# Nanobody mutations at the surface of HlyU

The nanobody described here covers a two-part surface on HlyU, a transcriptional activator from Ruegeria: a helix rich in leucine and phenylalanine, and a set of strands and loops that mixes charged, polar and nonpolar side chains. All structures and binding effects here are computed, not measured.

The target sequence, possibly one domain of the protein: MSLFSKLFGGGEKSELEPVSYRGFEIYPDLMPEGGKYRLLARIEKTIDGDRKAHTVIRADVFETRDQGESFSIAKAKQMIDEQGERIFD

The starting nanobody: QVQLQESGGGLVQPGGSLRLSCAASGFTISKYLMYWVRQAPEKGLEWVSTISGSEGGIYYKDSVKGRFTVSRDNAKNTLYLQMNSLKPEDAAQYYCAAFPIDTPDRNVYRGQGTQVTVSS

A model of the two together, with the target as the first chain:
Amino acid sequence: MSLFSKLFGGGEKSELEPVSYRGFEIYPDLMPEGGKYRLLARIEKTIDGDRKAHTVIRADVFETRDQGESFSIAKAKQMIDEQGERIFD
Amino acid sequence: QVQLQESGGGLVQPGGSLRLSCAASGFTISKYLMYWVRQAPEKGLEWVSTISGSEGGIYYKDSVKGRFTVSRDNAKNTLYLQMNSLKPEDAAQYYCAAFPIDTPDRNVYRGQGTQVTVSS
């Protein structure tokens, strides 16, 4: 579930489906900004029994949720490729 | 226990200024995505500004850019919103909210709000 729906009260807003990538889970939980969507992805992974999380936010904004999700997922994958589990440091 | 307490609201004339504060206890605001949102009568919550931790930066709703400045003082664990050149459409109950960045818990916190009234 999108964290922003907890604040803005989006009702039965669609479930946020994670994308699995190299053992990480990516939640493209876009930040709504007055009709546009800012790049935001939540990256999670269980390491040695501990659940780790990191949130990526960038300056990019998008007119549609679908476009924003695609770019947020791509950015998250790039960071996982560059840093691996160090993304949680 | 976690609390967010807004203050600094009041009545101002158009063109006036106010500085809102949001004092946090029970968590460290530098580790959270911090929001200012507002709600006018009979309207939903409206995003105003966001300040993030080390990576994300600072963002504003277009209609407040150049007039509003969000900031935080980590030593006082307090978030601020400086509002200049206030307009009647800025009148609302203002809330701060905190979203977890680097924790697996998905708890979102919001304060009780502070009222901003803009009238001639």

Residues are numbered sequentially along each chain, not by an antibody scheme. Each design is made from, and compared with, the baseline: the best design so far, initially the starting nanobody.

## D102W/R106E

How does D102W/R106E stack up against the baseline on binding? Far behind it, by prediction. In the baseline's CDR3, D102 hydrogen-bonds to target H54 and the T55 backbone, while R106 forms a salt bridge with target E44. The variant cannot be placed reliably, but losing the small polar group or setting an acid opposite E44 could be responsible.

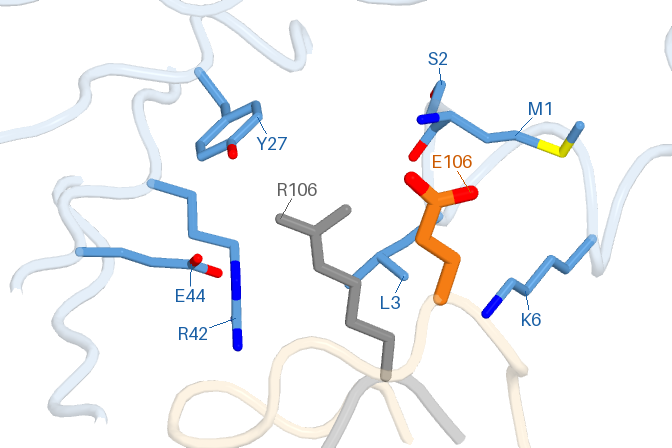
R106E on the baseline pose, with the old side chain gray, the new one orange and target residues, including K6, R42 and E44, blue. Only one of the repeated predictions is pictured each time, with dashes for its possible hydrogen bonds; the description keeps to bonds found in a majority of the models.

## E55I/T103P

Assume E55I/T103P is introduced. Is binding predicted to drop? Yes, steeply. Binder E55 in CDR2 pairs with target R58, and T103 in CDR3 just grazes target A53. Isoleucine cannot form a salt bridge and proline restricts the backbone. Either might matter, but no dependable model of the complex emerges.

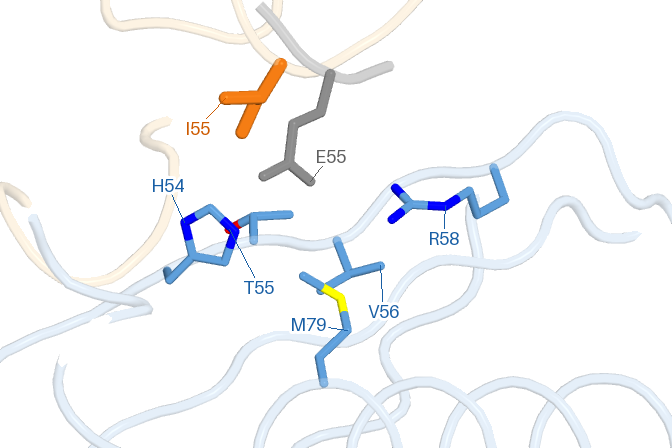
E55I on the baseline pose, near target H54, T55 and R58.

## P100W/P104Y

What consequence does P100W/P104Y have for binding? It is predicted to become much weaker. These CDR3 prolines rest against target L3 and R51, respectively. The new contacts are uncertain; large aromatic rings may fit poorly, or the loop may need the prolines' stiffness.

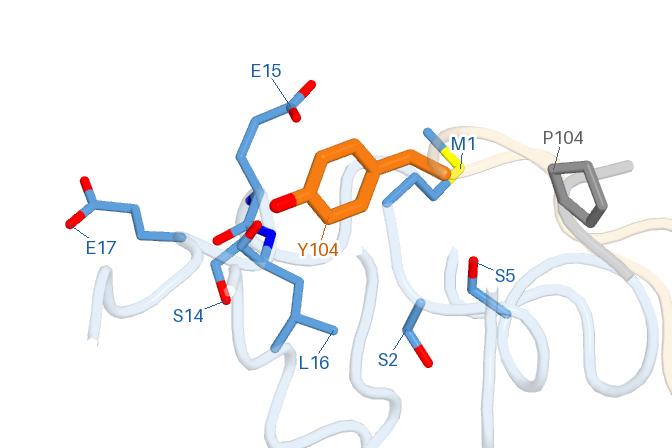
P104Y on the baseline pose, with target residues including M1, S5 and L16.

## F99I/T103E

If F99I/T103E were built, would it beat the baseline at binding? Probably not; it is predicted to fall far short. In CDR3, F99 lies against L3, F4 and L7 of the target helix, and T103 sits by target A53. The variant has no trustworthy placement, and the smaller hydrophobe cannot be judged apart from the added charge.

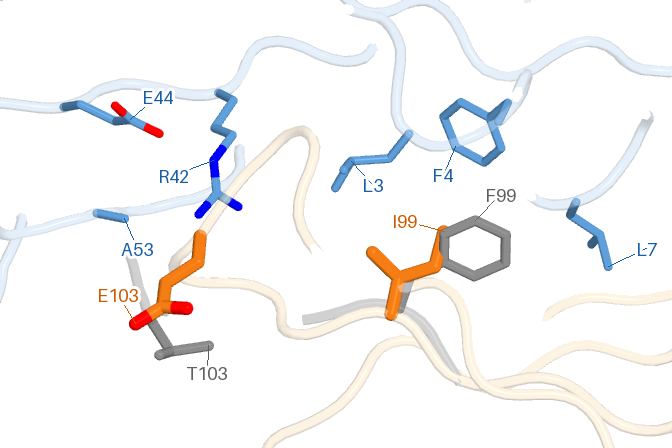
F99I/T103E on the baseline pose, near target L3, F4, L7 and A53.

## T103Q

Is T103Q expected to increase affinity? No; a large decrease is expected. Binder T103 only brushes target A53, and the glutamine's contacts cannot be established, so contacts do not explain this. Threonine's short, branched side chain may help shape CDR3.

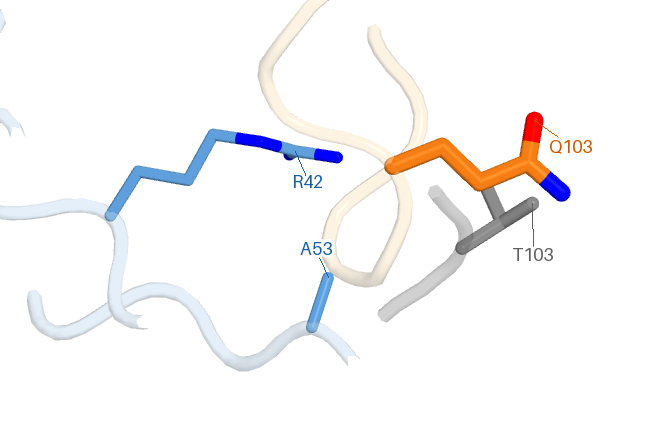
T103Q on the baseline pose, beside target R42 and A53.

## Y35L/R106T

Should Y35L/R106T be considered a gain-of-binding variant? No, it is predicted to lose heavily. Binder Y35 in CDR1 meets target F4 and M31, while R106 reaches target L3, K6 and E44. The variant's position is unresolved, but shorter side chains plausibly sacrifice packing, and threonine cannot keep the salt bridge.

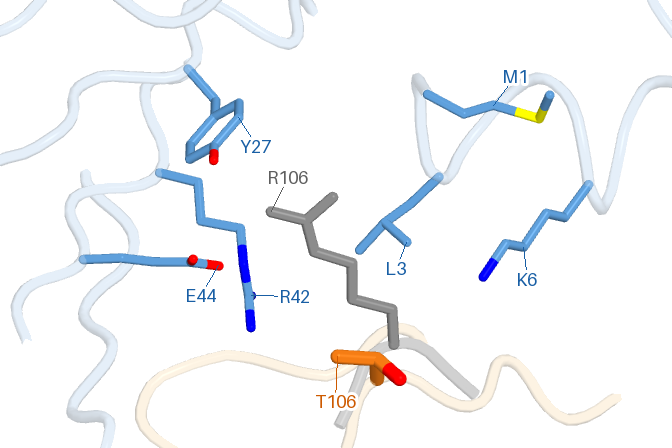
R106T on the baseline pose, near target L3, K6 and E44.

## D102Y/R106Y

How does D102Y/R106Y compare with the baseline on binding? It is predicted to trail badly. The tyrosines replace CDR3's partners for target H54, T55 and E44. Without a reliable complex, one can only infer that bulky neutral rings substitute poorly at one or both positions.

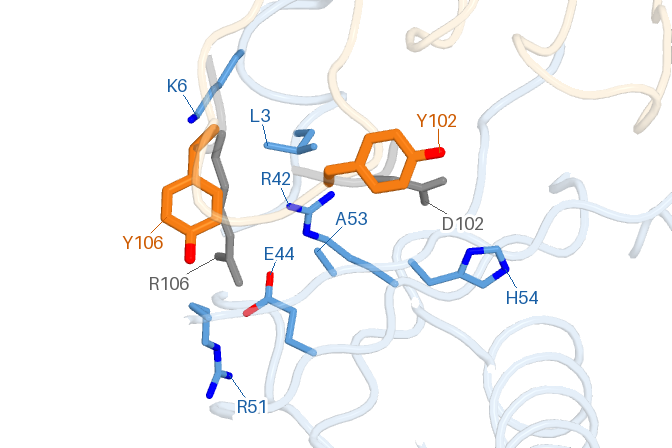
D102Y/R106Y on the baseline pose, near target K6, E44 and H54.

## Y59R/F99I

Suppose Y59R/F99I is introduced. Is binding predicted to drop? No, it is predicted to rise. In CDR2, Y59 lies against target R38, I57 and A59. Arginine instead contacts target E33, R38 and V61, forming a salt bridge with E33 that may outweigh the like charge of R38. Binder I99 keeps target L3 but trades F4 and L7 for M31, and binder T50 gains a hydrogen bond to target E33.

This design cannot divide the credit. Both mutations enter the baseline.

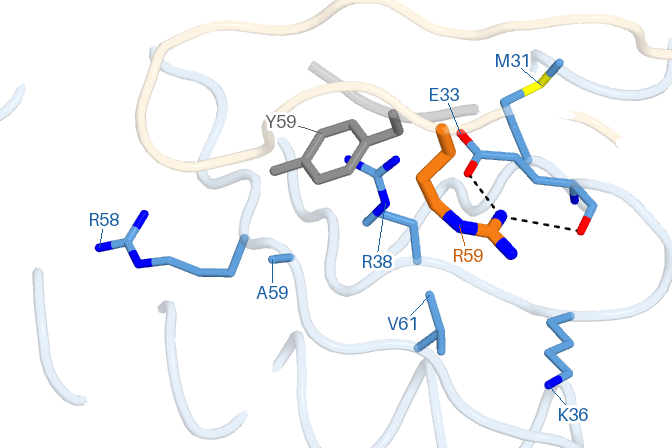
Y59R among target E33, R38, A59 and V61.

## I99L/D102Y

What does I99L/D102Y do to binding? Modelled binding becomes weaker. Binder L99 retains target L3 but loses M31. Binder Y102 leans on target H54 without aspartate's hydrogen bonds to H54 and the T55 backbone, suggesting that ring contact is a poor trade for them.

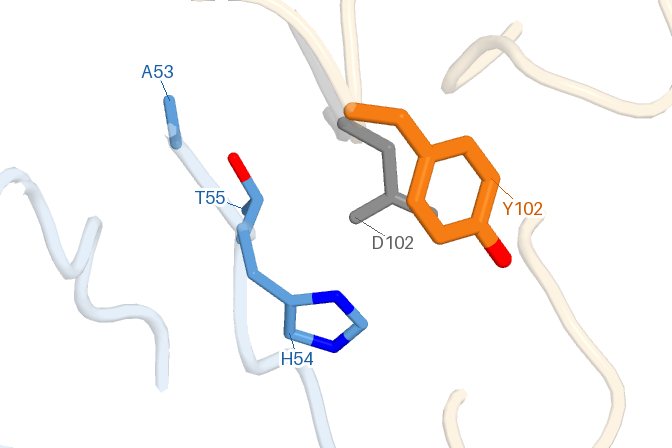
D102Y beside target A53, H54 and T55.

## E55D/G56Q

Would E55D/G56Q, once built, beat the baseline at binding? Probably not; it is expected to fall short. In CDR2, E55 has its salt bridge to target R58 and a backbone hydrogen bond with A59, while the G56 backbone bonds to target R38. Afterwards, D55 has no lasting contact and Q56 merely skims target A59. Aspartate may be too short, or the loop may need glycine.

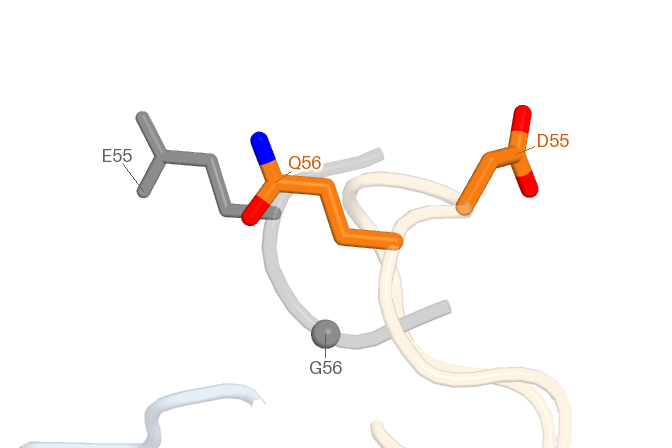
E55D/G56Q, with the old binder laid onto the new pose and no target residue close enough to draw.

## G56R

Is G56R expected to raise affinity? No; a decrease is expected. The backbone hydrogen bond from binder G56 to target R38 disappears, and arginine finds no stable partner. Glutamine also lacks that bond, so glycine may allow a backbone shape that larger residues resist.

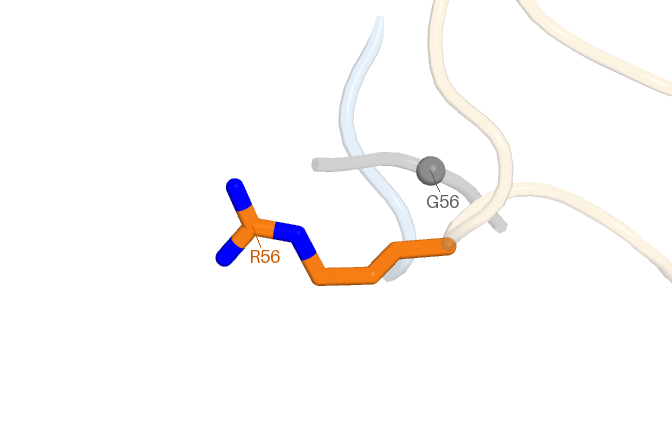
G56R, with the old binder laid onto the new pose and no target residue within drawing range.

## G57N/T103F

Does G57N/T103F count as a gain-of-binding variant? No, predicted binding falls sharply. Binder position 57 in CDR2 swaps a faint contact with target R38 for one with A59, and F103 settles against target H54. The nanobody shifts, losing contacts that include the hydrogen bond from its D102 to H54. The new ring may displace CDR3, though losing glycine could also contribute.

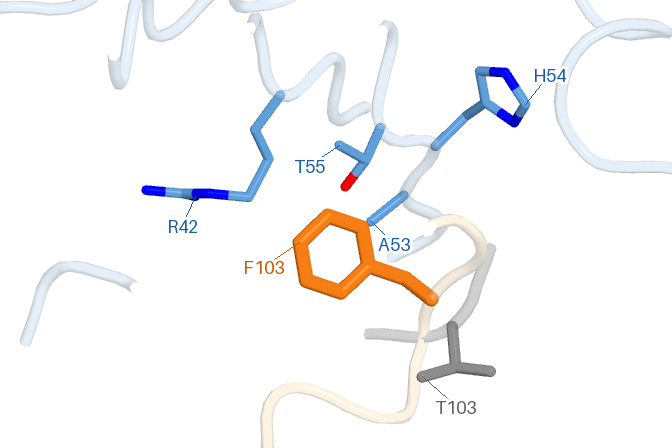
T103F near target R42, A53, H54 and T55.

## I101L

How does I101L stack up against the baseline on binding? Behind it, according to the prediction. In CDR3, I101 rests on target T55 and hydrogen-bonds to it through the backbone. Leucine contacts target R58 and A59 instead. The side chains are isomers, so shape probably matters more than size here.

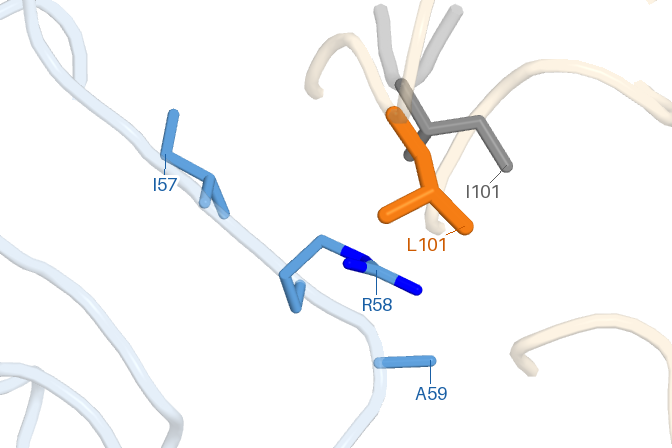
I101L near target I57, R58 and A59, with the old binder laid onto the new pose.

## I101N/D102Y

Assume I101N/D102Y is introduced. Is binding predicted to drop? Yes, by a wide margin. Binder N101 hydrogen-bonds to the target T55 backbone but lacks isoleucine's packing, and Y102 again trades hydrogen bonds for contact with target H54. Binder T50 also loses its bond to target E33. A looser hold on the target strand is a likely cause.

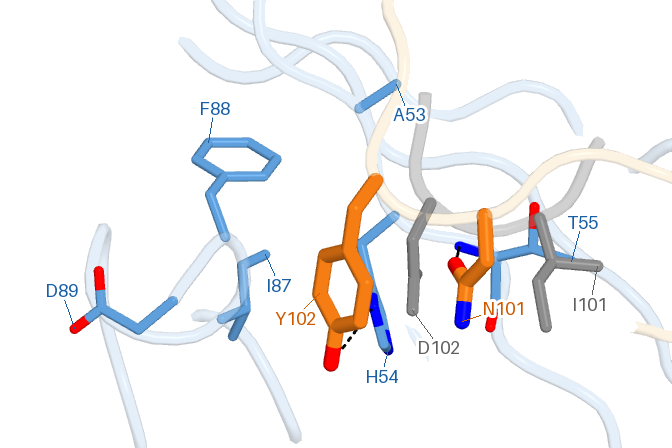
I101N/D102Y with target residues including A53, H54 and T55.

## D102N

What consequence does D102N have for binding? It is predicted to become much stronger. Binder N102 keeps the hydrogen bonds to target H54 and the T55 backbone, and adds one from its own backbone to T55. Asparagine is about the size of aspartate but neutral, and can donate as well as accept hydrogen bonds, which may suit this strand better.

Elsewhere, binder L33 moves from target I57 to F4 and M31, binder Y35 regains target F4, and binder T50 loses its bond to target E33. D102N joins Y59R/F99I in the baseline.

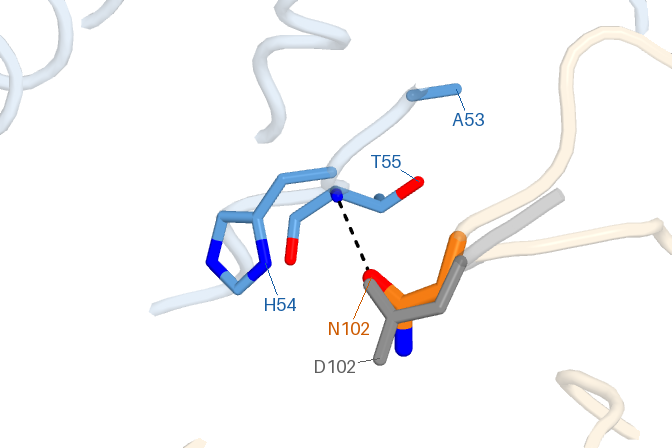
D102N beside target A53, H54 and T55.

## I101T/N102Y

Assuming I101T/N102Y were built, would it beat the baseline at binding? Probably not; the prediction puts it far short. Binder T101 still sits against target T55 and adds backbone hydrogen bonds to it. Binder Y102 touches target H54 but makes none of asparagine's bonds. Tyrosine is the likelier cause, although neither mutation is isolated.

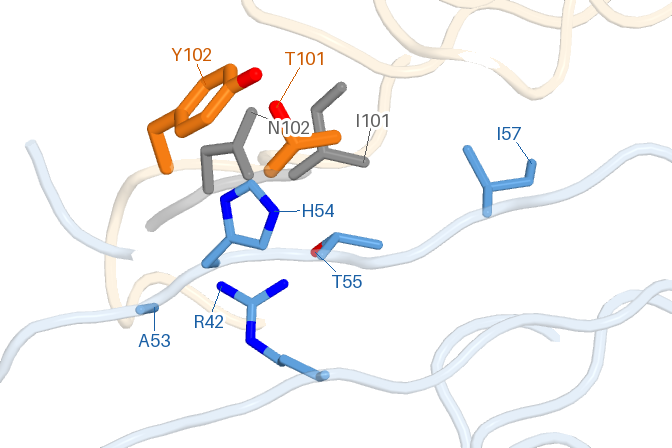
I101T/N102Y near target H54, T55 and I57.

## Y35E/T50W

Is Y35E/T50W expected to increase affinity? No; a steep decrease is expected. Binder Y35 nestles among target F4, L7, F8 and M31, a patch that glutamate hardly reaches. In CDR2, W50 turns threonine's marginal contacts into packing with target M31 and R38 and a hydrogen bond to E33, but binder E55 and G56 lose their bonds to target R58 and R38. Both a charge facing the oily helix and crowding of CDR2 may contribute.

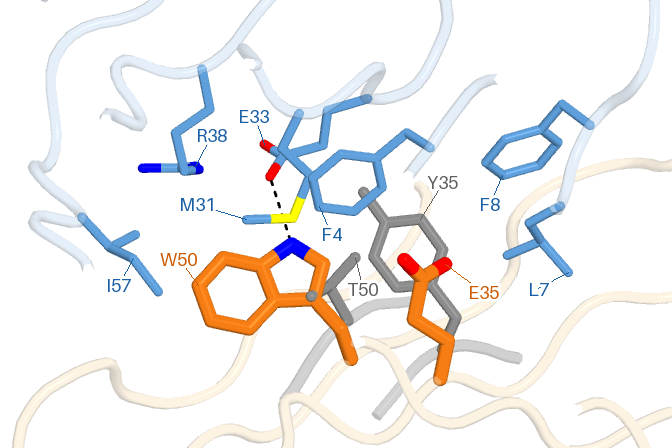
Y35E/T50W among target F4, L7, F8, M31, E33 and R38.

## R59Y

Should R59Y be considered a gain-of-binding variant? No, a large loss is predicted. Restoring the binder's tyrosine gives contact with target M31 and R38, but removes arginine's salt bridge to target E33 and its hydrogen bond to the A59 backbone. This reversal isolates position 59 and suggests that those polar interactions are worth more here than aromatic packing.

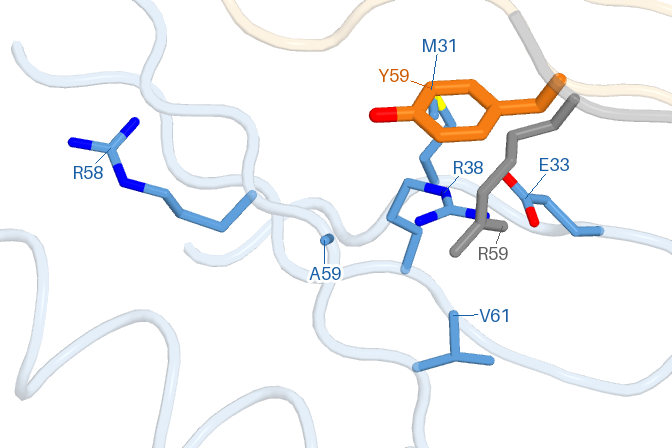
R59Y among target M31, E33, R38 and A59.

## V108D

Where does V108D stand against the baseline on binding? Far behind it, as modelled. In CDR3, V108 fits against L3, K6 and L7 of the target helix. The variant cannot be positioned with any certainty, but burying a carboxylate beside leucines is probably costly, even with a lysine nearby.

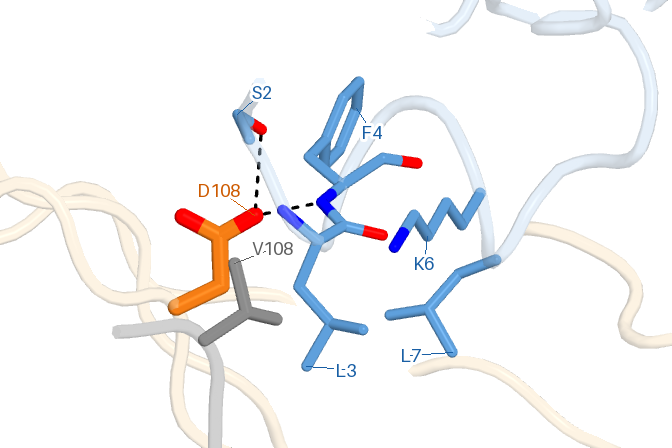
V108D on the baseline pose, near target L3, K6 and L7.

## The overall best design

The best design carries Y59R/F99I/D102N and is predicted to bind far better than the starting nanobody.

Its sequence: QVQLQESGGGLVQPGGSLRLSCAASGFTISKYLMYWVRQAPEKGLEWVSTISGSEGGIRYKDSVKGRFTVSRDNAKNTLYLQMNSLKPEDAAQYYCAAIPINTPDRNVYRGQGTQVTVSS

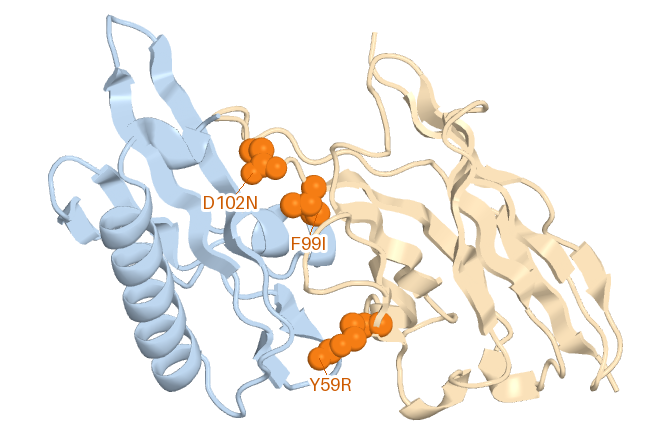
The whole final complex, with the target pale blue, the binder pale orange and the Y59R/F99I/D102N side chains as orange spheres.

## What does HlyU want from a binder?

Over target L3, F4, L7, F8 and M31, the predictions favor a nonpolar or aromatic cover. Binder L33, Y35, I99, P100 and V108 supply much of it, helped by framework V37 and L45. Designs with an acid at binder position 35 or 108 fare badly, and the separate effect of F99I is unknown.

Along target H54 and T55, they favor compact hydrogen-bonding partners. Neutral asparagine is the best residue tried at binder position 102, flanked by the branched I101 and T103. Every design with an aromatic at 102, or any replacement at 101 or 103, falls behind, though most carry another mutation too.

Among the charged residues, they favor long, complementary side chains: binder R59 for target E33, binder E55 for target R58, and binder R106 for target E44. Only the first is tested alone. They also favor leaving glycine at binder position 56 and avoiding aromatic replacement of the CDR3 proline pair, probably because loop shape holds the contacting side chains in place.